The target is a MarR family transcriptional regulator from Pyrodictiaceae, or possibly one domain of it. Its site is a largely helical surface, with adjoining loops, that mixes hydrophobic and charged side chains. The binder is an antibody Fv, with heavy and light chains each numbered sequentially. All structures and binding effects here are computed, not measured at the bench.

Target: MFFKTKTWRNLPLEYLILEELERRGGRARDSELYEAISGQTSATFAELLKALMKLEMQGLVEVIVVKEDVREVRLARQTR

Starting Fv: VH: EVQLVESGGGLVQPGGSLRLSCAASGFTLLFSKIHWVRQAPGKGLEWVGLILDILGFTIYDPKFQDRATISADNSKNTAYLQMNSLRAEDTAVYYCARYKGLKFDYWGQGTLVTVSS VL: DIQMTQSPSSLSASVGDRVTITCRASRDIKKYLNWYQQKPGKAPKVLIYYANKLHEGVPSRFSGSGSGTDYTLTISSLQPEDFATYYCLQHVGAILTFGQGTKVEIK

In silico complex, binder last:
Amino acid sequence: MFFKTKTWRNLPLEYLILEELERRGGRARDSELYEAISGQTSATFAELLKALMKLEMQGLVEVIVVKEDVREVRLARQTR
Amino acid sequence: EVQLVESGGGLVQPGGSLRLSCAASGFTLLFSKIHWVRQAPGKGLEWVGLILDILGFTIYDPKFQDRATISADNSKNTAYLQMNSLRAEDTAVYYCARYKGLKFDYWGQGTLVTVSS
Amino acid sequence: DIQMTQSPSSLSASVGDRVTITCRASRDIKKYLNWYQQKPGKAPKVLIYYANKLHEGVPSRFSGSGSGTDYTLTISSLQPEDFATYYCLQHVGAILTFGQGTKVEIK
């Protein structure tokens, strides 16, 4: 088993989340964000969720529980 | 309408300093990725750096790291590029641009900085 | 850092010609590549983003292709208003790099 290669994008996880949401038109499932970002950084899914909570506290995203363990993340209106 | 307007260019002596402004309208700069790009006369585009003010990010091309500072004033919806220790090779038109949706979607018209003795 | 090599540096072509401009990155940039057009005295404007997506309002004669390290801008039928300098941009990492530009002159 190999370690995941060092990320080729030396960018903060919060930045990558916002960029990916913009690429998708402003919304995505948490699993979709992780899938898209995991090839760009060594962040874990737990670290992604922590970053999403930080972004929501700052008013940059909204995190909506769709069902158990499934979340939809949306860019906040003021960042669109 | 989204608009970016650069100002603060002009003639400076070598070794001098200059602060350029990028006034934004039609969107909130605090939440936006604002980049500075310059172009020497007859030459190509050169990326200087970026700010995403709400997250406290500033990133610079290493060649400018020790003499450039990008900042913002949310109350004026304006970003700034401070350049110190100016040299003749810093003569360029300086643009600010908004990065959104994987592209620079809006640019200002640029402000000319001339560094000459 | 990532080097971007753009070719050719300049070209002359006739109205109606197919024009191809290439950019090569020193490493895989994962389609994080834009194409910009700049006319004299004006700011650049984006034509193509994410290697092959056409920006709103850009004529369909412009197209982009490529992946990995090799990317191409194609103008399928050159028009007089396409006289300009074209730049590629990689934005895969924290430091962004433009190609050196391609000046397109119309005979």
């Amino acid at each position: 088993m190999f370690f995941k290669t060092k990320t080729w994008r030396n960018l903060p996880l919060e930045y990558l989340i916002l960029e990916e949401l913009e690429r998708r038109g402003g919304r995505a499932r948490d699993s979709e964000l992780y899938e898209a970002i995991s090839g760009q950084t060594s962040a874990t899914f737990a670290e992604l969720l922590k970053a999403l909570m930080k972004l929501e506290m700052q008013g940059l995203v909204e995190v909506i529980v769709v069902k158990e363990d499934v979340r939809e993340v949306r860019l906040a209106r003021q960042t669109r | 309408e989204v608009q970016l307007v650069e100002s603060g260019g002009g003639l400076v002596q070598p070794g001098g300093s200059l602060r350029l402004s990028c006034a934004a309208s039609g969107f909130t700069l605090l939440f936006s990725k604002i980049h500075w790009v310059r172009q020497a006369p007859g030459k190509g585009l050169e990326w200087v750096g970026l700010i995403l003010d709400i997250l406290g990010f500033t990133i610079y091309d290493p060649k400018f790291q020790d003499r450039a500072t990008i900042s913002a004033d949310n109350s004026k919806n304006t970003a700034y590029l401070q350049m110190n220790s100016l040299r003749a090779e810093d003569t360029a038109v300086y643009y600010c641009a908004r990065y959104k949706g994987l592209k620079f979607d809006y640019w200002g018209q640029g402000t000319l900085v001339t560094v000459s003795s | 850092d990532i080097q971007m090599t753009q070719s050719p540096s300049s070209l002359s072509a006739s109205v109606g010609d197919r024009v191809t401009i290439t950019c090569r990155a020193s490493r895989d940039i994962k389609k994080y590549l834009n194409w910009y057009q700049q006319k004299p005295g004006k700011a650049p404007k984006v034509l193509i983003y994410y290697a092959n997506k056409l920006h709103e309002g850009v004529p369909s004669r412009f197209s982009g292709s490529g992946s990995g390290t090799d990317y191409t801008l194609t103008i399928s039928s050159l028009q007089p208003e396409d006289f300009a300098t074209y730049y590629c941009l990689q934005h895969v990492g924290a430091i962004l790099t433009f190609g050196q530009g391609t000046k397109v002159e119309i005979k």

Each step edits the incumbent, the best design so far, and is judged against it.

## Step 1: heavy G101

The edit is G to N at heavy position 101, in CDR-H3, where the glycine backbone hydrogen-bonds to target E22. It is predicted to be neutral, and the starting design stays. Asparagine keeps that bond and also rests against E22, so the backbone probably supplies what matters here.

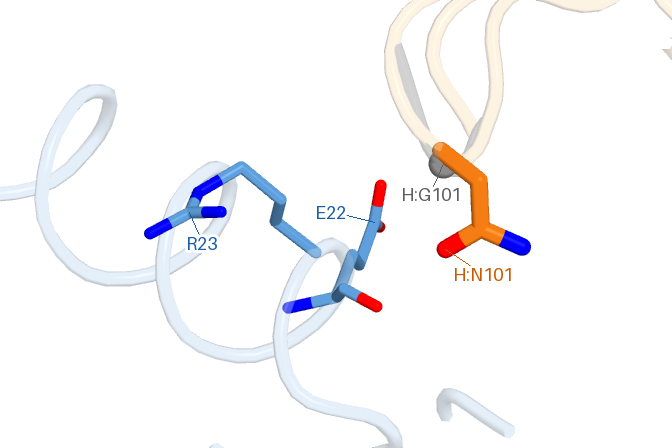
Heavy G to N at position 101 beside target E22 and R23, with the old side chain gray, the new one orange and target residues blue. These views use one predicted model apiece and draw its polar contacts as dashes; the description keeps to bonds found in a majority of the models.

## Step 2: heavy Y99

Heavy Y99, also in CDR-H3, hydrogen-bonds to target E19. With Y to W at position 99, the design ranks about level and is not kept. Tryptophan loses the bond and only grazes target Y15. Elsewhere, light Y32 reaches target R23 while heavy F31 leaves target L60. Either the bond is dispensable or these changes offset one another.

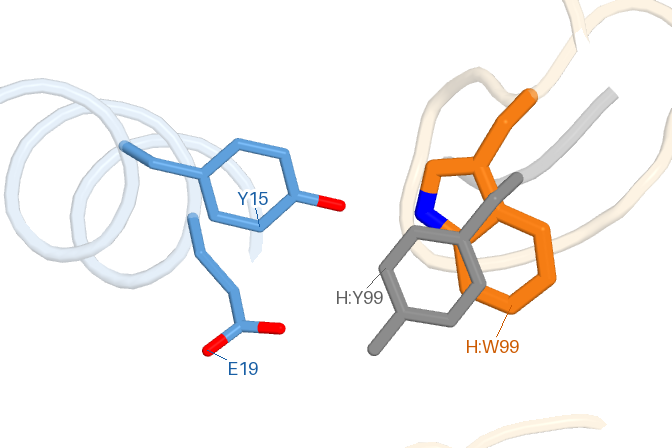
Heavy Y to W at position 99, with target Y15 and E19.

## Step 3: heavy K33

In CDR-H1, heavy K33 lies against target Y15 and forms a salt bridge with E22. The edit, K to E at position 33, is predicted to be strongly deleterious and is dropped. The model cannot place the variant reliably, but the reversal would put a carboxylate near target E22 and E19, likely trading attraction for repulsion.

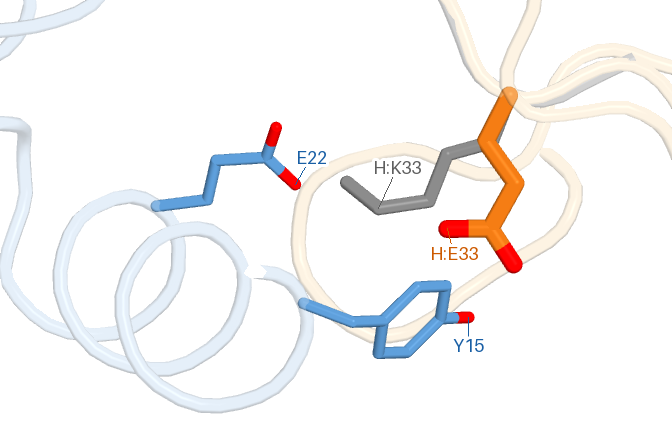
Heavy K to E at position 33, laid onto the earlier pose beside target Y15 and E22.

## Step 4: heavy K33 again

K to Y at heavy position 33 puts an aromatic ring in place of the same contacts with target Y15 and E22. The variant ranks lower and is set aside, with no dependable pose. Both replacements suggest that the positive charge matters, with losing it costing less than reversing it.

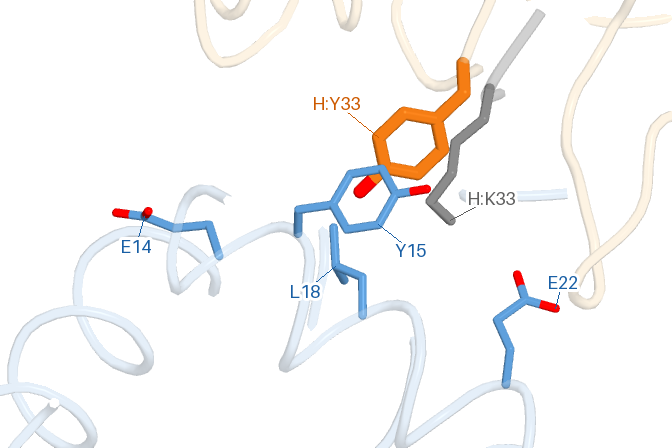
Heavy K to Y at position 33, with target E14, Y15, L18 and E22.

## Step 5: heavy L55

Heavy L55, in CDR-H2, leans on target E14. L to D at position 55 is expected to hurt, so leucine stays. The binding geometry becomes uncertain; plausibly, aspartate gives up hydrophobic surface while bringing a like charge toward E14.

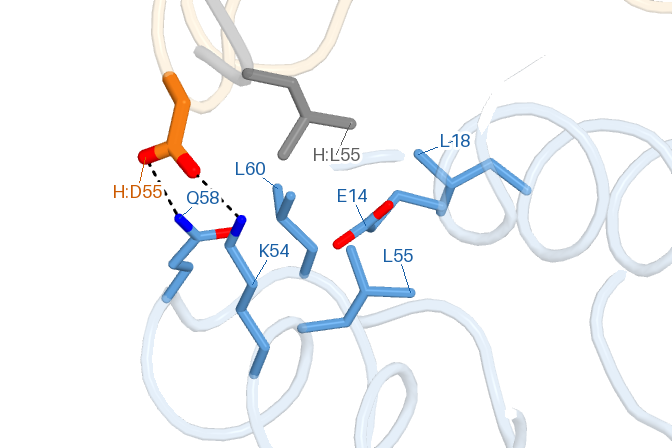
Heavy L to D at position 55, with target E14, L18, K54, L55, Q58 and L60.

## Step 6: heavy I54 and light V92

This step pairs I to N at heavy position 54 with V to R at light position 92. Heavy I54, in CDR-H2, touches target L60. Light V92, in CDR-L3, touches target W8 and hydrogen-bonds through its backbone to R9. The variant is predicted to bind far worse and is discarded. No reliable pose emerges. Each edit makes a hydrophobic contact polar, but neither can be blamed individually.

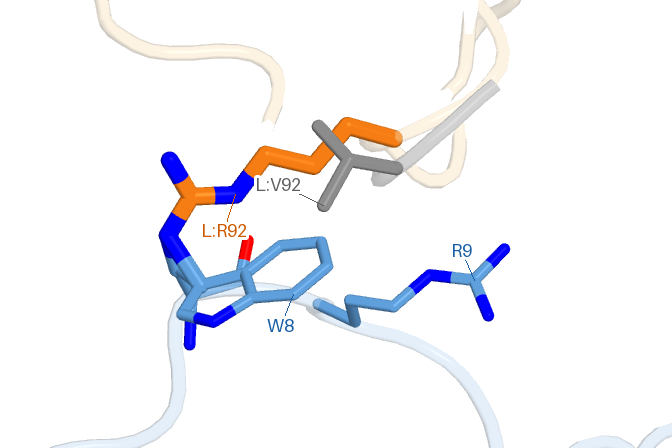
Light V to R at position 92, with target W8 and R9.

## Step 7: heavy L55 again

The edit is L to Y at heavy position 55, replacing the leucine against target E14. It ranks far lower, and the incumbent stands. The model settles on no pose, so crowding by the ring is only an inference. Together with aspartate, it suggests a need for a moderately sized aliphatic side chain.

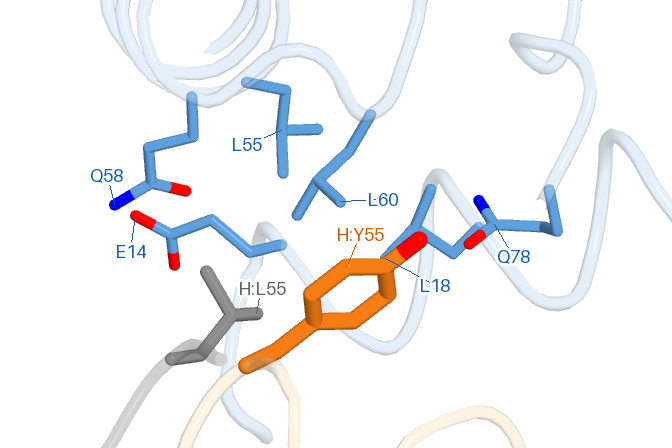
Heavy L to Y at position 55, with target E14, L18, L55, Q58, L60 and Q78.

## Step 8: heavy I54 and G101

Here I to D at heavy position 54 accompanies G to A at heavy position 101. The old residues provide the contact with target L60 and the backbone bond to E22, respectively. The pair is predicted to be deleterious and is not retained. Its pose is unresolved. Since position 101 tolerates asparagine, aspartate beside hydrophobic L60 is the likelier cause, though neither edit is tested alone.

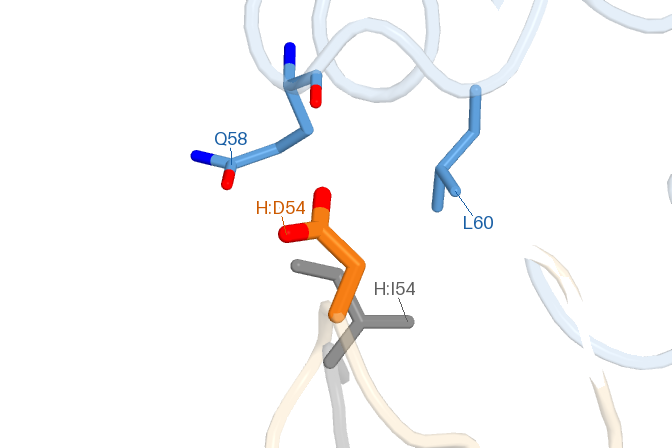
Heavy I to D at position 54, with target Q58 and L60.

## Step 9: light R27

In CDR-L1, light R27 hydrogen-bonds to the backbone of target W8. R to Y at position 27 leaves predicted binding about unchanged, and arginine stays. Tyrosine loses the bond and merely brushes target T7, suggesting that this contact contributes little.

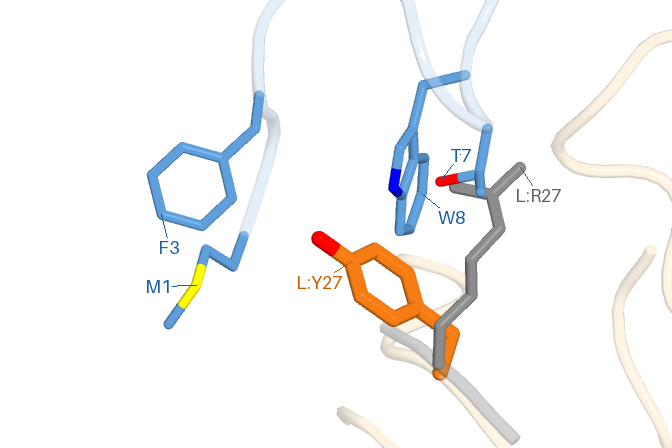
Light R to Y at position 27, with target M1, F3, T7 and W8.

## Step 10: heavy K100 and light V92

K to L at heavy position 100 comes with V to E at light position 92. Heavy K100, in CDR-H3, hydrogen-bonds to the backbone of target R80, while light V92 contacts target W8 and R9. The pair is predicted to bind better and becomes the incumbent.

The pose shifts. Heavy L100 only skims target E22 and Q78, and the light E92 backbone bonds to target R23. Heavy L52 and L55 gain contact with target Y15, and heavy I59 with L11. Meanwhile heavy L102 leaves target E19, light K30 leaves W8, and light H91 loses its backbone bond to R9. Better hydrophobic packing by CDR-H2 may explain the gain, but the credit belongs to both edits jointly.

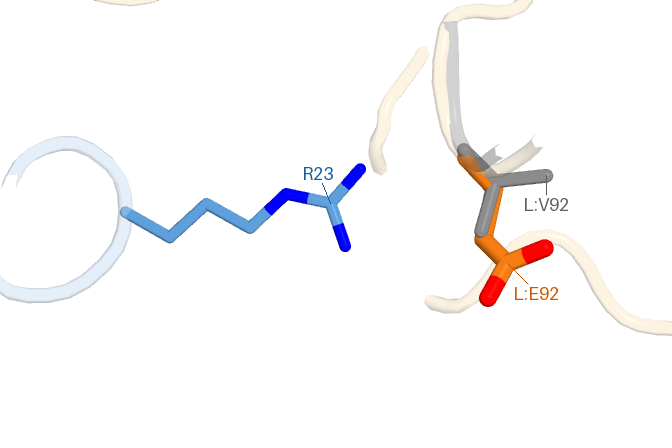
Light V to E at position 92 beside target R23, with the old binder laid onto the new pose.

## Step 11: light A94

Light A94, in CDR-L3, now makes only glancing contact with target L11. A to L at position 94 is expected to hurt badly and is dropped. The variant cannot be positioned with confidence. A light contact need not mean spare room, and leucine may simply be too large.

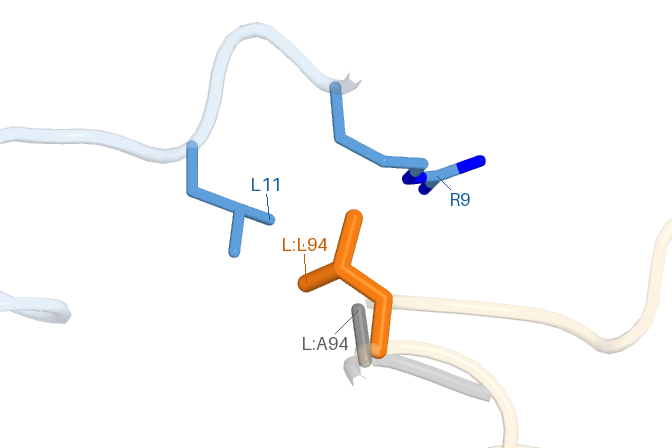
Light A to L at position 94, laid onto the earlier pose beside target R9 and L11.

## Step 12: heavy F57

The edit is F to V at heavy position 57, in CDR-H2, where the ring lies against target L11, P12 and Y15. The design ranks far higher and takes over as incumbent. Valine keeps P12 and Y15 but gives up L11. Heavy P62 and light I95 now meet target K6, and the light E92 backbone adds a bond to W8. The smaller side chain may let neighbouring loops seat more closely.

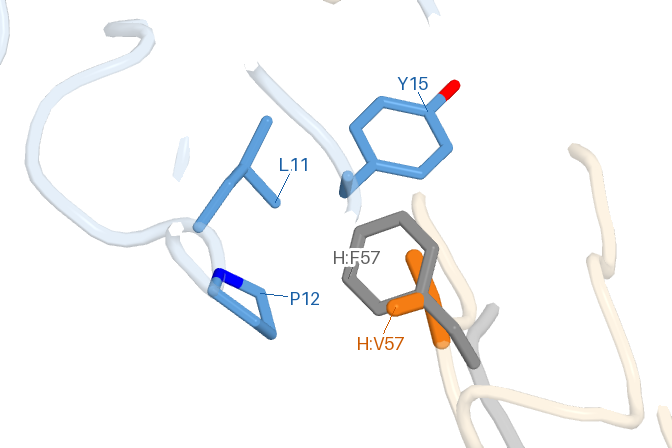
Heavy F to V at position 57, with target L11, P12 and Y15.

## Step 13: heavy S32

Heavy S32, in CDR-H1, has no persistent contact with the target. S to H at position 32 is predicted to be beneficial and is carried forward. Histidine rests against target T79, probably because its ring spans a gap that serine cannot.

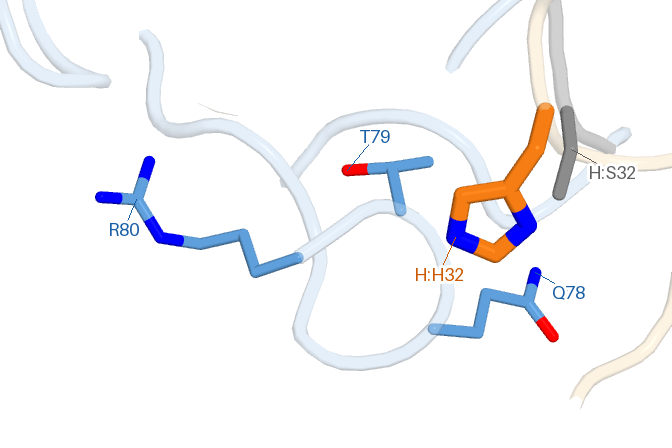
Heavy S to H at position 32, with target Q78, T79 and R80.

## Step 14: light I95

I to P at light position 95 changes a CDR-L3 residue with no steady target contact in the current incumbent. Predicted binding is far worse, so isoleucine remains. No trustworthy pose results, and lost contacts offer no explanation. Proline restricts the backbone and removes its amide hydrogen, which could distort the loop carrying light E92 and A94.

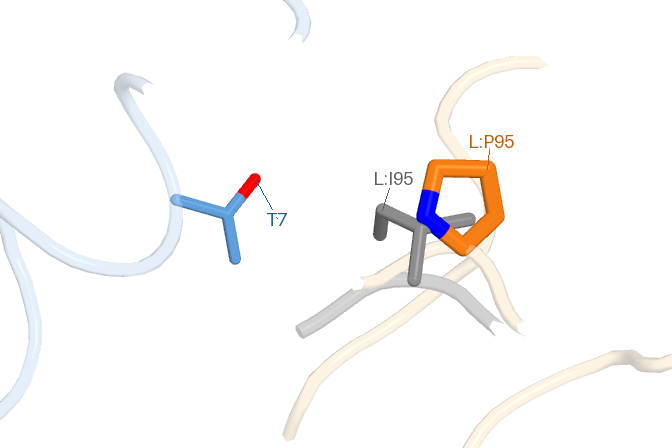
Light I to P at position 95, laid onto the earlier pose beside target T7.

## Step 15: heavy G101 again

G to N at heavy position 101 returns in the updated incumbent, where the glycine backbone still bonds to target E22. The edit is again predicted to be neutral and is not kept. Asparagine preserves the bond, reinforcing the idea that its side chain adds little.

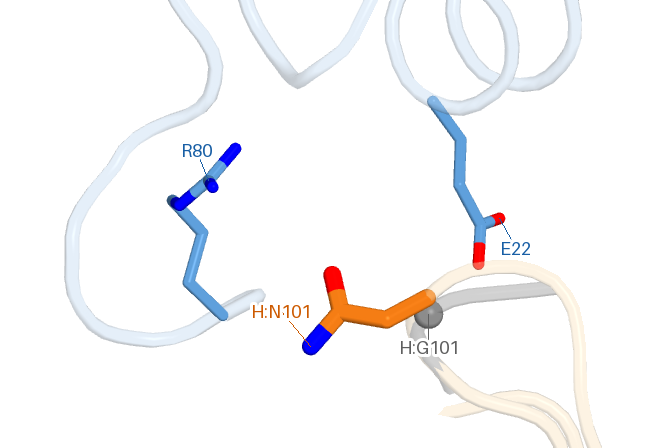
Heavy G to N at position 101, with target E22 and R80.

## Step 16: heavy I54

Heavy I54 now touches target Q58 and L60. With I to W at position 54, the design ranks far lower, and the incumbent holds. Tryptophan keeps both contacts and reaches target L55, but the pose shifts. Heavy F31 trades target Q78 for L60, and light A94 loses target W8. The bulky ring apparently gains local contact at the expense of the wider fit.

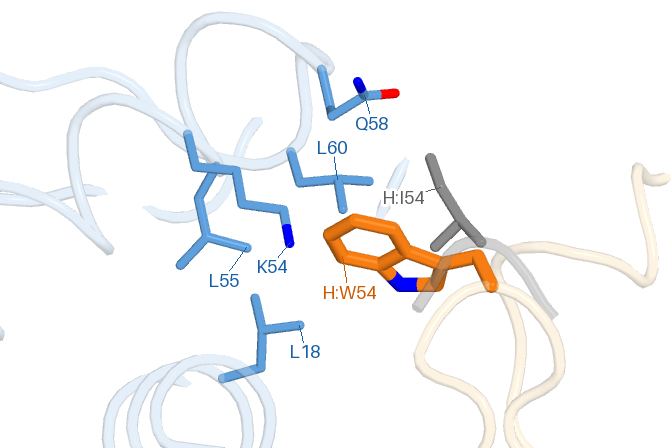
Heavy I to W at position 54, with target L18, K54, L55, Q58 and L60.

## The resulting design

The best design is the incumbent from step 13, carrying heavy H32, V57 and L100 and light E92. It is predicted to bind far better than the start, with a confidently modelled interface.

Final Fv: VH: EVQLVESGGGLVQPGGSLRLSCAASGFTLLFHKIHWVRQAPGKGLEWVGLILDILGVTIYDPKFQDRATISADNSKNTAYLQMNSLRAEDTAVYYCARYLGLKFDYWGQGTLVTVSS VL: DIQMTQSPSSLSASVGDRVTITCRASRDIKKYLNWYQQKPGKAPKVLIYYANKLHEGVPSRFSGSGSGTDYTLTISSLQPEDFATYYCLQHEGAILTFGQGTKVEIK

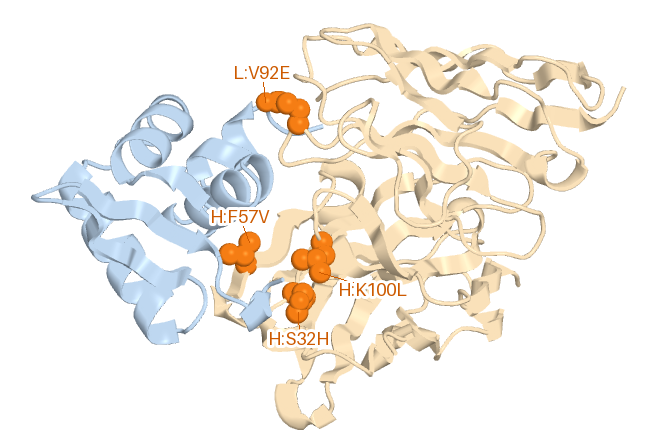
The whole final complex, with the target pale blue, the binder pale orange and side chains that differ from the start as orange spheres.

## What the target wants

The predictions favor moderately sized aliphatic side chains in CDR-H2. Heavy L52, L55, V57 and I59 gather around target Y15, while heavy I54 covers target Q58 and L60. They also favor a positive charge at heavy 33, where lysine ends up bridging both target E19 and E22, and histidine at heavy 32 to reach target T79, beside heavy F31 on Q78.

Backbone hydrogen bonds secure much of the rest: heavy G101 and L102 to target E22, light H91 and E92 to R23, and light E92 to W8. Heavy L100, finally against target R80, and light E92 are supported only as a pair. Light 94, against target T7 and W8, appears best kept small.

The predictions argue against aromatic bulk at heavy 54, 55 and 57, acid at heavy 33 or 55, tyrosine at heavy 33, leucine at light 94 and proline at light 95. Polar residues at heavy 54 are suspect too, although they appear only alongside other edits.